The starting design is a 90-residue minibinder directed at a bacterial BLUF domain-containing protein. Its first and third helices lie across the target's β-sheet, and its C-terminal tail runs along a strand beside a target helix. All structures and outcomes here come from model predictions rather than experiments.

Target: MHHIIYLSLAVKPFTSEQLEKLLAVARRRNTELAITGILFYGNERFLQVLEGEEEAVRAVYASIKRDPRHQNIITYANKPITQRAFTLP

Starting design: DEVFDFEDIFDQLLDLLKKAIIILKSDKGNKEKKERYKKKIMKALDKIAKKVKKAKKKNKSQKKEADEIMELIDFFKAILNKGIKILQDN

Predicted structure:
């Protein structure tokens, strides 16, 4: 079990519609990969927790880091964990 | 100059985030109770911010880590003050 926690700055503010579309894509991907976590958006910033198998979580984070819609990514955690903190979809 | 333990500070912030999630998602508490909990978390964040600022001043080699932690603290304060939407992953 592995987690990654990061904060980033949106290049442009996200509308509610854009956030709903982002969530739909993220939920589908995370369900397929057995990833759990939480995503916050506010003050043009994202804070996200990703929990799951190391290879899956690292691959998703690599894709997130390549996403041009945000920048100035700060990684606070990228390490093994013993148990999930977020078990609800 | 001893290295300041930002890992311990981050663990404290993560604990506060978990508490904030519970409060923001709860339908049980009344408005006054939620405001009291938000104020308690805000005070804890301010105390941690003071420690981080002091460590930054004393330990110039840790400036980047201190600034990154301050970014996280400021984000937490924003989500508590403005009712920032919690977007939940599956």
């Amino acid at each position: 079990m592995h987690h990654i926690i990061y904060l980033s700055l949106a290049v442009k503010p996200f509308t509610s519609e854009q956030l709903e579309k982002l969530l739909a894509v993220a939920r589908r991907r995370n369900t397929e990969l057995a990833i759990t976590g939480i995503l916050f958006y506010g003050n043009e910033r994202f804070l996200q927790v990703l929990e799951g198998e190391e290879e899956a979580v690292r691959a998703v984070y690599a894709s997130i880091k390549r996403d041009p819609r945000h920048q100035n990514i700060i990684t606070y955690a990228n390490k093994p964990i013993t148990q999930r903190a977020f078990t609800l979809p | 100059d001893e290295v300041f333990d930002f890992e311990d500070i981050f663990d404290q912030l993560l604990d506060l985030l978990k508490k904030a999630i519970i409060i923001l998602k709860s339908d049980k508490g009344n408005k006054e109770k939620k405001e009291r909990y938000k104020k308690k978390i805000m005070k804890a964040l301010d105390k941690i911010a003071k420690k981080v600022k002091k460590a930054k001043k004393k330990n110039k080699s840790q400036k980047k880590e201190a600034d990154e932690i301050m970014e996280l603290i400021d984000f937490f304060k924003a989500i508590l003050n403005k009712g920032i939407k919690i977007l939940q992953d599956n």

Residues belong to the binder unless marked as the target's. Leu17, Ile21, Leu72 and Phe75 cover a hydrophobic patch around target Ile38, Phe40 and Leu47. Glu7 and Glu71 form salt bridges with target Lys79 and Arg45, respectively, and the Leu87 backbone pairs with that of target Leu39. Each trial mutates the best design so far, called the parent.

## Trial 1

p.Leu17Tyr + p.Gln88Asp is predicted to be harmful, and the parent stays. Leu17 reaches target Phe40 and Leu47, whereas tyrosine keeps only Phe40, perhaps because its rigid ring fits less well. Position 88 merely grazes the target with either side chain.

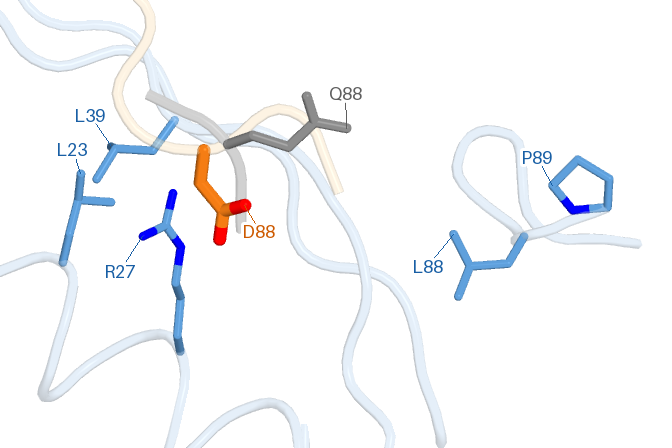
p.Gln88Asp near target Leu23, Arg27 and Leu39, with the old side chain gray, the new one orange and target residues blue. The close-ups each come from a single predicted structure, whose polar contacts are dashed; some don't hold up in repeat predictions, and the text doesn't count them.

## Trial 2

p.Ile84Val + p.Asp89Asn is predicted to be helpful and becomes the parent. Valine preserves the tail's contacts with target Tyr41 and Gly42. Like aspartate, Asn89 hydrogen-bonds to target Asn30 and Gln48, but it also rests against target Ile38 and bonds to its backbone. An amide can donate hydrogen bonds where a carboxylate cannot, which may outweigh the bond lost between Lys82 and target Asn43.

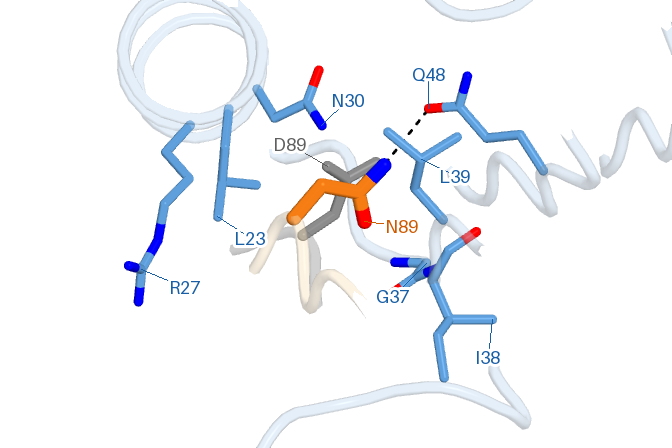
p.Asp89Asn with target Asn30, Ile38 and Gln48.

## Trial 3

p.Ile21Met + p.Leu72Val + p.Val84Leu is predicted to be strongly harmful. Met21 loses target Phe86, and Leu84 trades target Tyr41 and Gly42 for Phe40. The shorter Val72 still meets target Leu47 and Tyr76, while Asn89 loses its bond to target Asn30. Packing may be disturbed in several places, and no single mutation can be blamed.

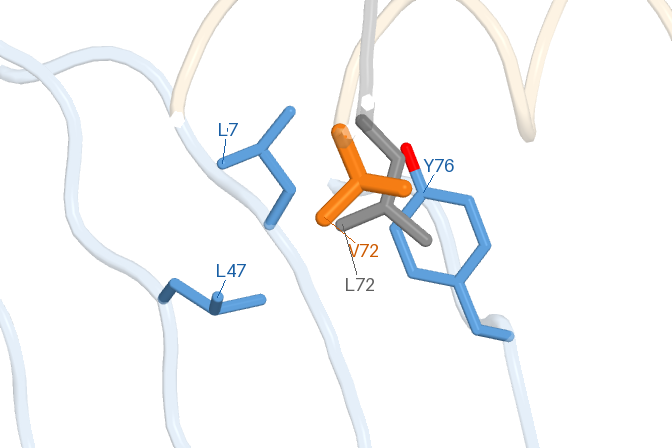
p.Leu72Val with target Leu7, Leu47 and Tyr76.

## Trial 4

The prediction for p.Ile21Tyr + p.Lys85His + p.Asn90His is helpful, so all three are kept. Tyr21 retains isoleucine's hydrophobic partners and adds a hydrogen bond to the target Leu88 backbone. His85 keeps the backbone pairing with target Tyr41 and adds contact with target Leu19. His90 bonds to the backbone of target Gly37 and Thr87, and Asn89 gains bonds to that of target Gly37 and Val49. A better-anchored tail plausibly contributes.

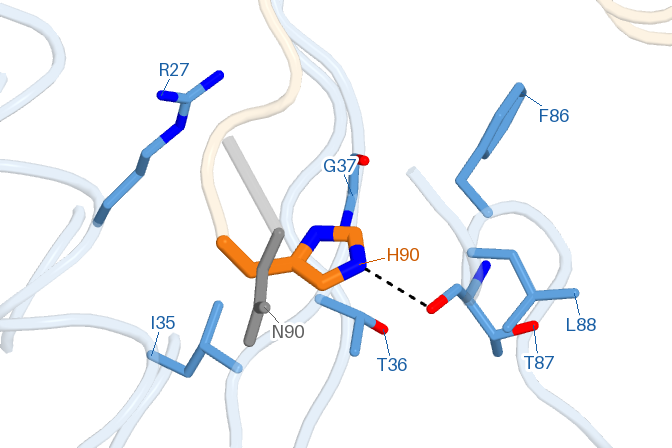
p.Asn90His with target Thr36, Gly37 and Thr87.

## Trial 5

p.Leu14His + p.Leu17Ile + p.Lys33Gln is predicted to be harmful. His14 meets target Ile5 as leucine does, but Ile17 holds only target Leu47 and lets go of Phe40. Position 33, in the second helix, has no stable target contact either way. Asn89 and His90 also lose some bonds to the target backbone, so the cost may lie partly in the tail.

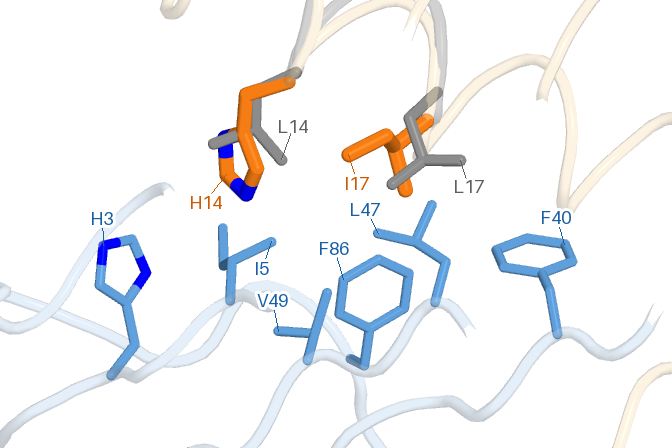
p.Leu14His + p.Leu17Ile with target Ile5, Phe40 and Leu47.

## Trial 6

p.Phe10Ile + p.Leu14His + p.Leu87His is predicted to be helpful, giving a new parent. Ile10 keeps target Tyr76 but gives up Ile5 and Ala77, while His14 now spans target His3 and Ile5. His87 covers less hydrophobic surface than leucine yet preserves the backbone pairing with target Leu39. Phe6 gains target Tyr76 and Asp11 forms a salt bridge with target Lys79, suggesting that the first helix settles differently.

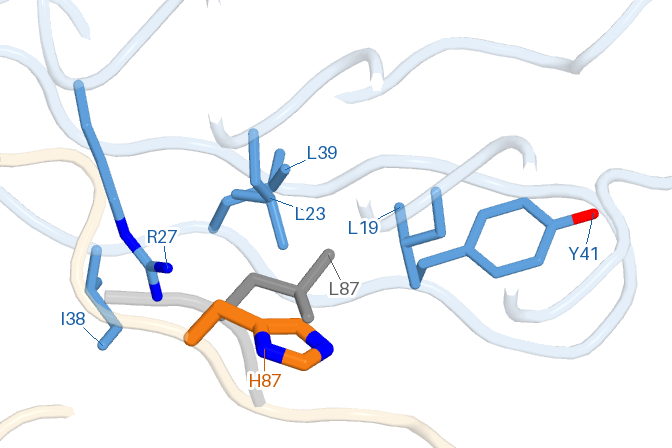
p.Leu87His with target Leu19, Leu23 and Leu39.

## Trial 7

p.Leu17Ile + p.Glu71Gln + p.Ala78Phe is predicted to be harmless, and without a gain the parent is unchanged. Ile17 again reaches only one of leucine's partners, this time target Phe40. Neutral Gln71 loses the salt bridge to target Arg45, while Phe78 lies against target Gly42 and Asn43, where alanine hardly reaches. Gains and losses may cancel.

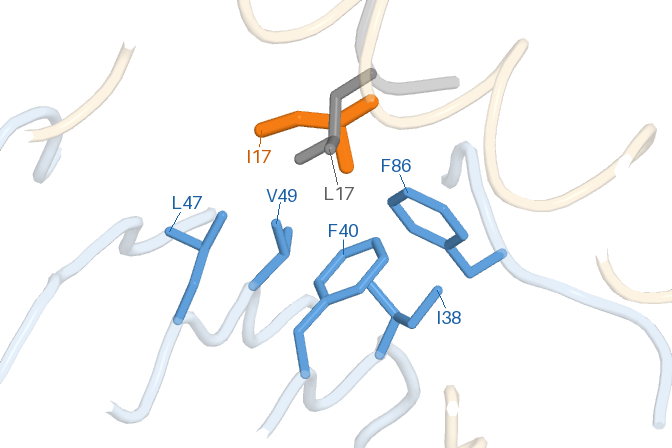
p.Leu17Ile with target Phe40 and Leu47.

## Trial 8

p.Lys18Val + p.His85Tyr + p.Gln88Glu is also predicted to be harmless and is not adopted. Val18 adds target Phe86 to lysine's contact with target Ala85, and the larger Tyr85 extends to target Leu23. Glu88 loses glutamine's bonds to target Arg27 and Thr87, and Asn89 loses some of its own. Extra hydrophobic contact may offset a looser tail.

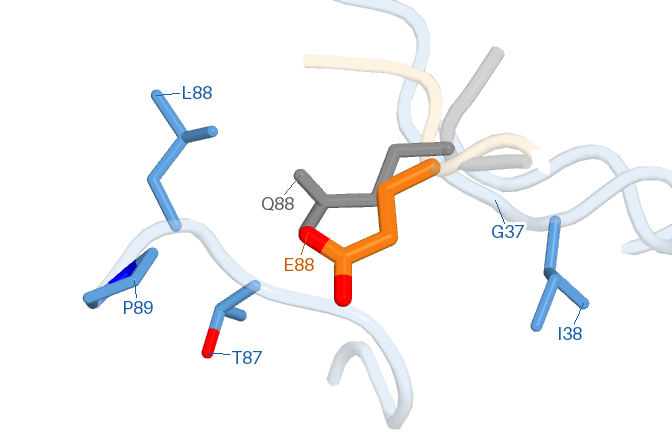
p.Gln88Glu with target Gly37, Thr87 and Pro89.

## Trial 9

p.Phe76Met + p.Ala78Phe + p.Ile86Ala is predicted to be helpful and is carried forward. Met76 brushes target Leu47, where phenylalanine has no stable contact in the parent, and Phe78 again covers target Gly42 and Asn43. Ala86 keeps target Ile38 and Phe40 despite its small size, and Leu24 now reaches target Phe40. Less bulk at 76 and 86 may let the binder sit closer, although neither mutation is tested alone.

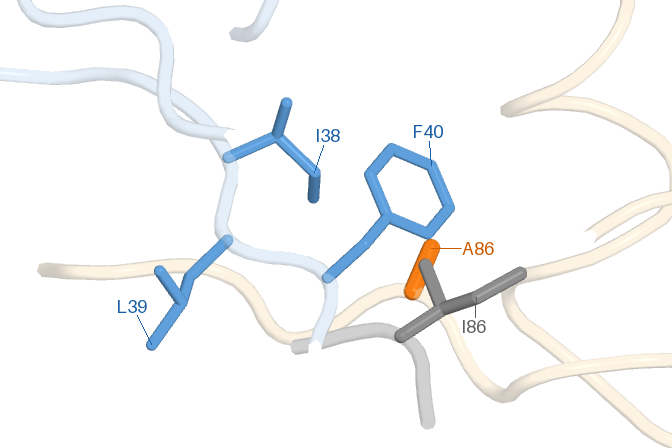
p.Ile86Ala with target Ile38, Leu39 and Phe40.

## Trial 10

For p.Ile10Met + p.Lys18Met + p.Val84Tyr, the predicted effect is harmful. Met10 still meets target Tyr76, Met18 still meets target Ala85 and Phe86, and Tyr84 turns a glancing contact with target Phe40 into a fuller one. Phe6 loses target Tyr76, but the contacts otherwise do little to explain the result.

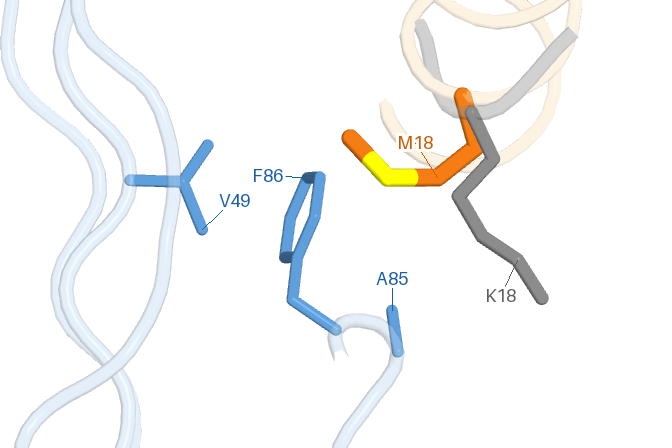
p.Lys18Met with target Val49, Ala85 and Phe86.

## Trial 11

p.Tyr21Arg + p.Leu24Tyr is predicted to be harmful. Arg21 keeps target Ile38 and Phe86, presumably through its aliphatic stem. Tyr24 only skims target Phe40, against which leucine sits snugly, so the ring may be too large for this site. Contacts at Phe6, Glu71 and His87 also drop away.

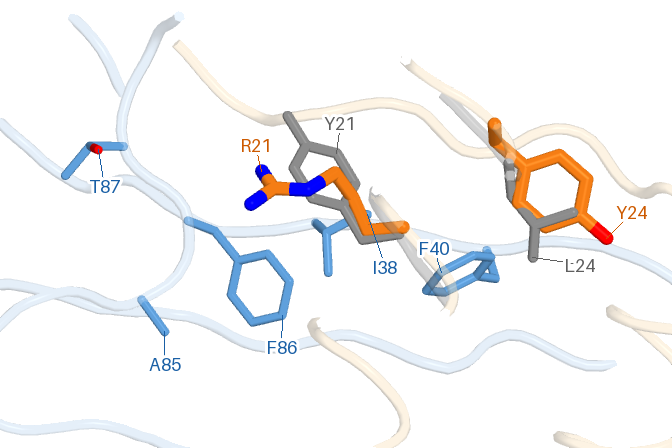
p.Tyr21Arg + p.Leu24Tyr with target Ile38, Phe40 and Phe86.

## Trial 12

p.Glu7Asp + p.Asp11Asn + p.Tyr21Phe is predicted to be harmless, leaving the parent in place. The salt bridges from positions 7 and 11 to target Lys79 disappear, although Asn11 hydrogen-bonds to it. Phe21 matches tyrosine's contacts with target Ile38 and Phe86. Neither these charge pairs nor the tyrosine hydroxyl appears essential.

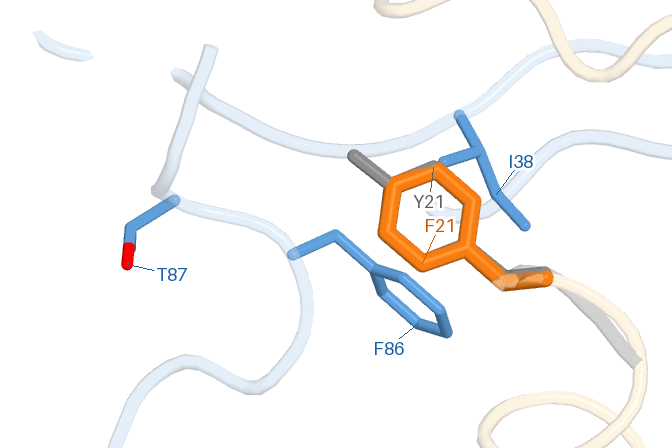
p.Tyr21Phe with target Ile38, Phe86 and Thr87.

## Trial 13

The combination p.Ile10Met + p.Leu24Tyr + p.Glu71Met is predicted to be harmful. Met10 and Met71 keep target Tyr76 and Ile74, respectively, but Tyr24 has no stable target contact, and Leu72 loses its backbone bond to target Tyr76. Met10 and Tyr24 each recur from an earlier harmful set, making both suspect without isolating either.

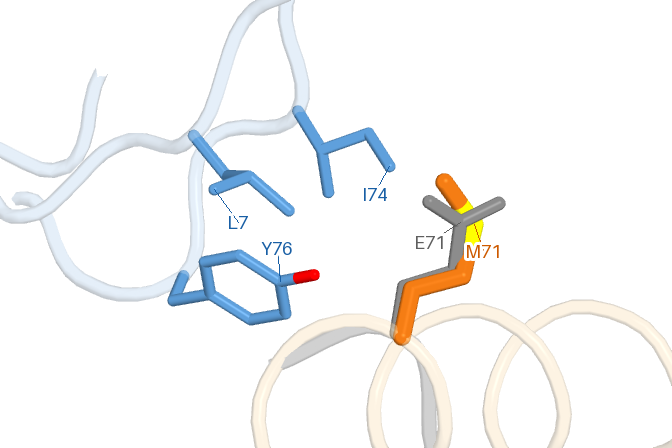
p.Glu71Met with target Leu7, Ile74 and Tyr76.

## Trial 14

p.Lys18Val + p.Tyr21Arg + p.Glu35Lys is predicted to be harmless and is not retained. Val18 keeps target Phe86 but loses Ala85. Arg21 preserves the ring's contacts and bonds to the target Leu88 backbone, while position 35 stays away from the interface. This tolerance of arginine points to Tyr24 as the likelier problem in trial 11.

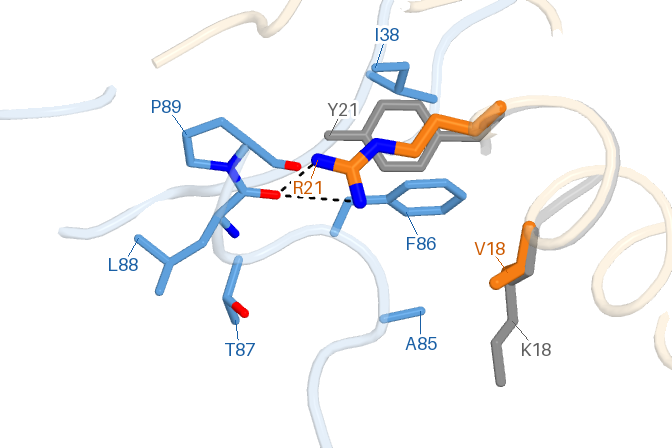
p.Lys18Val + p.Tyr21Arg with target Ile38, Phe86 and Leu88.

## Trial 15

p.Ile69Val + p.Lys82Asn leaves the parent standing, with a prediction of harmless. Either side chain at 69 just grazes target Tyr76, and neither at 82 has a stable partner, consistent with peripheral roles in the third helix.

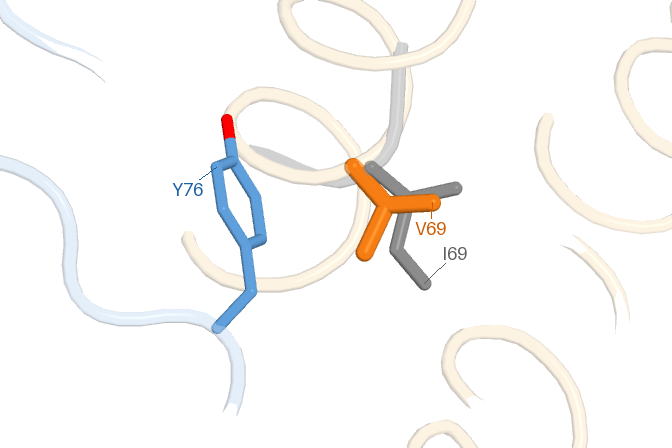
p.Ile69Val with target Tyr76.

## Trial 16

p.Asp11Pro + p.Leu24Phe + p.Ala86Ser is predicted to be strongly harmful. Both Pro11 and Glu7 lack the parent's salt bridges to target Lys79. Phe24 keeps target Phe40, while the more polar Ser86 loses target Ile38. Since trial 12 tolerates losing those bridges, likelier causes are proline distorting the first helix or a poorer fit over the hydrophobic patch.

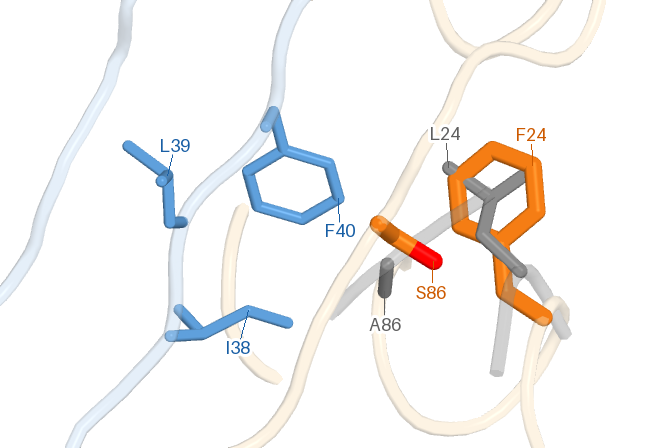
p.Leu24Phe + p.Ala86Ser with target Ile38, Leu39 and Phe40.

## Trial 17

p.Phe6His + p.Glu7Ala + p.Glu71His is predicted to be harmless and does not replace the parent. His6 has a weaker hold on target Tyr76 than phenylalanine, Ala7 cannot pair with target Lys79, and His71 keeps target Ile74. These edge positions seem permissive.

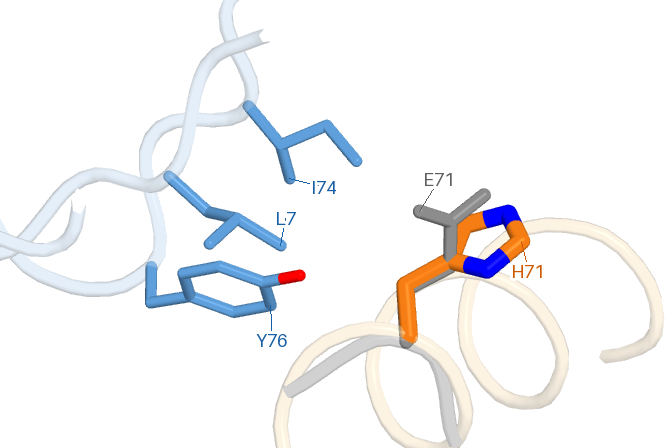
p.Glu71His with target Leu7, Ile74 and Tyr76.

## Trial 18

p.Glu7Trp + p.Ile79Asp + p.Asn89His is predicted to be strongly harmful. Trp7 loses the salt bridge to target Lys79 and only skims target Tyr76. Asp79 replaces isoleucine's hydrophobic contact with a charge beside target Phe40, which Leu24 also releases. His89 touches more of the target than asparagine but loses the bond to the target Val49 backbone. The charge at the hydrophobic patch is a plausible cause, though not an isolated one.

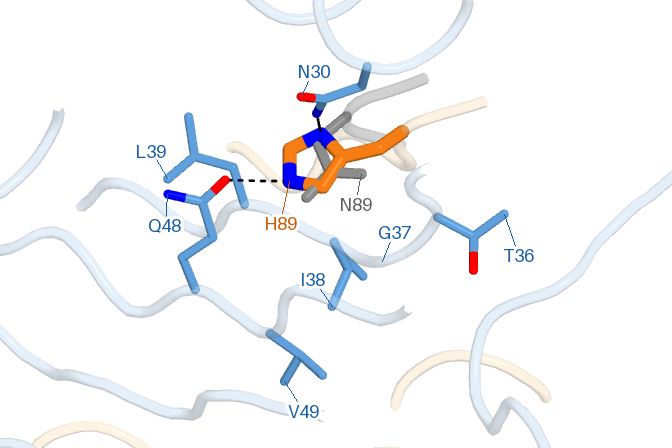
p.Asn89His with target Asn30, Gly37, Ile38 and Gln48.

## The final design and what the target favors

The best design comes from trial 9 and carries the mutations of trials 2, 4, 6 and 9. It is predicted to be far better than the start, and its interface is modelled with confidence.

Final design: DEVFDFEDIIDQLHDLLKKAYIILKSDKGNKEKKERYKKKIMKALDKIAKKVKKAKKKNKSQKKEADEIMELIDFMKFILNKGVHAHQNH

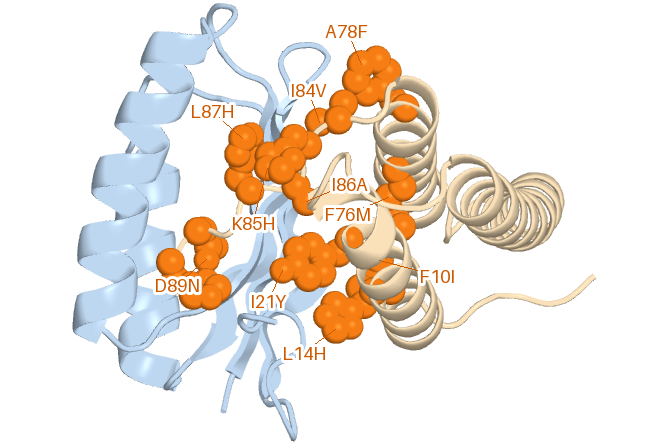
The whole final complex, with the target pale blue, the binder pale orange and side chains that differ from the start as orange spheres.

Because mutations come in groups, preferences at single positions remain inferences. The predictions favor close hydrophobic cover of target Ile38, Phe40 and Leu47, supplied by Leu17, Leu24, Leu72, Phe75, Ile79 and a small Ala86. Position 21 accepts an aromatic ring or arginine against target Ile38 and Phe86. Around this center, Ile10 meets target Tyr76, His14 meets target His3 and Ile5, and Phe78 covers target Gly42 and Asn43.

In the tail, the predictions favor backbone pairing between His87 and target Leu39, with polar Asn89 and His90 bonding to the target backbone around Gly37, and Asn89 also reaching target Asn30, Gln48 and Val49. The salt bridges to target Lys79 appear dispensable, and positions 6, 69, 71 and 82 tolerate some variation. The features to avoid, all seen only in sets predicted to be harmful, are aromatic rings at 17 or 24, methionine at 10, leucine or tyrosine at 84, proline within the first helix, and charged or polar replacements at 79 and 86.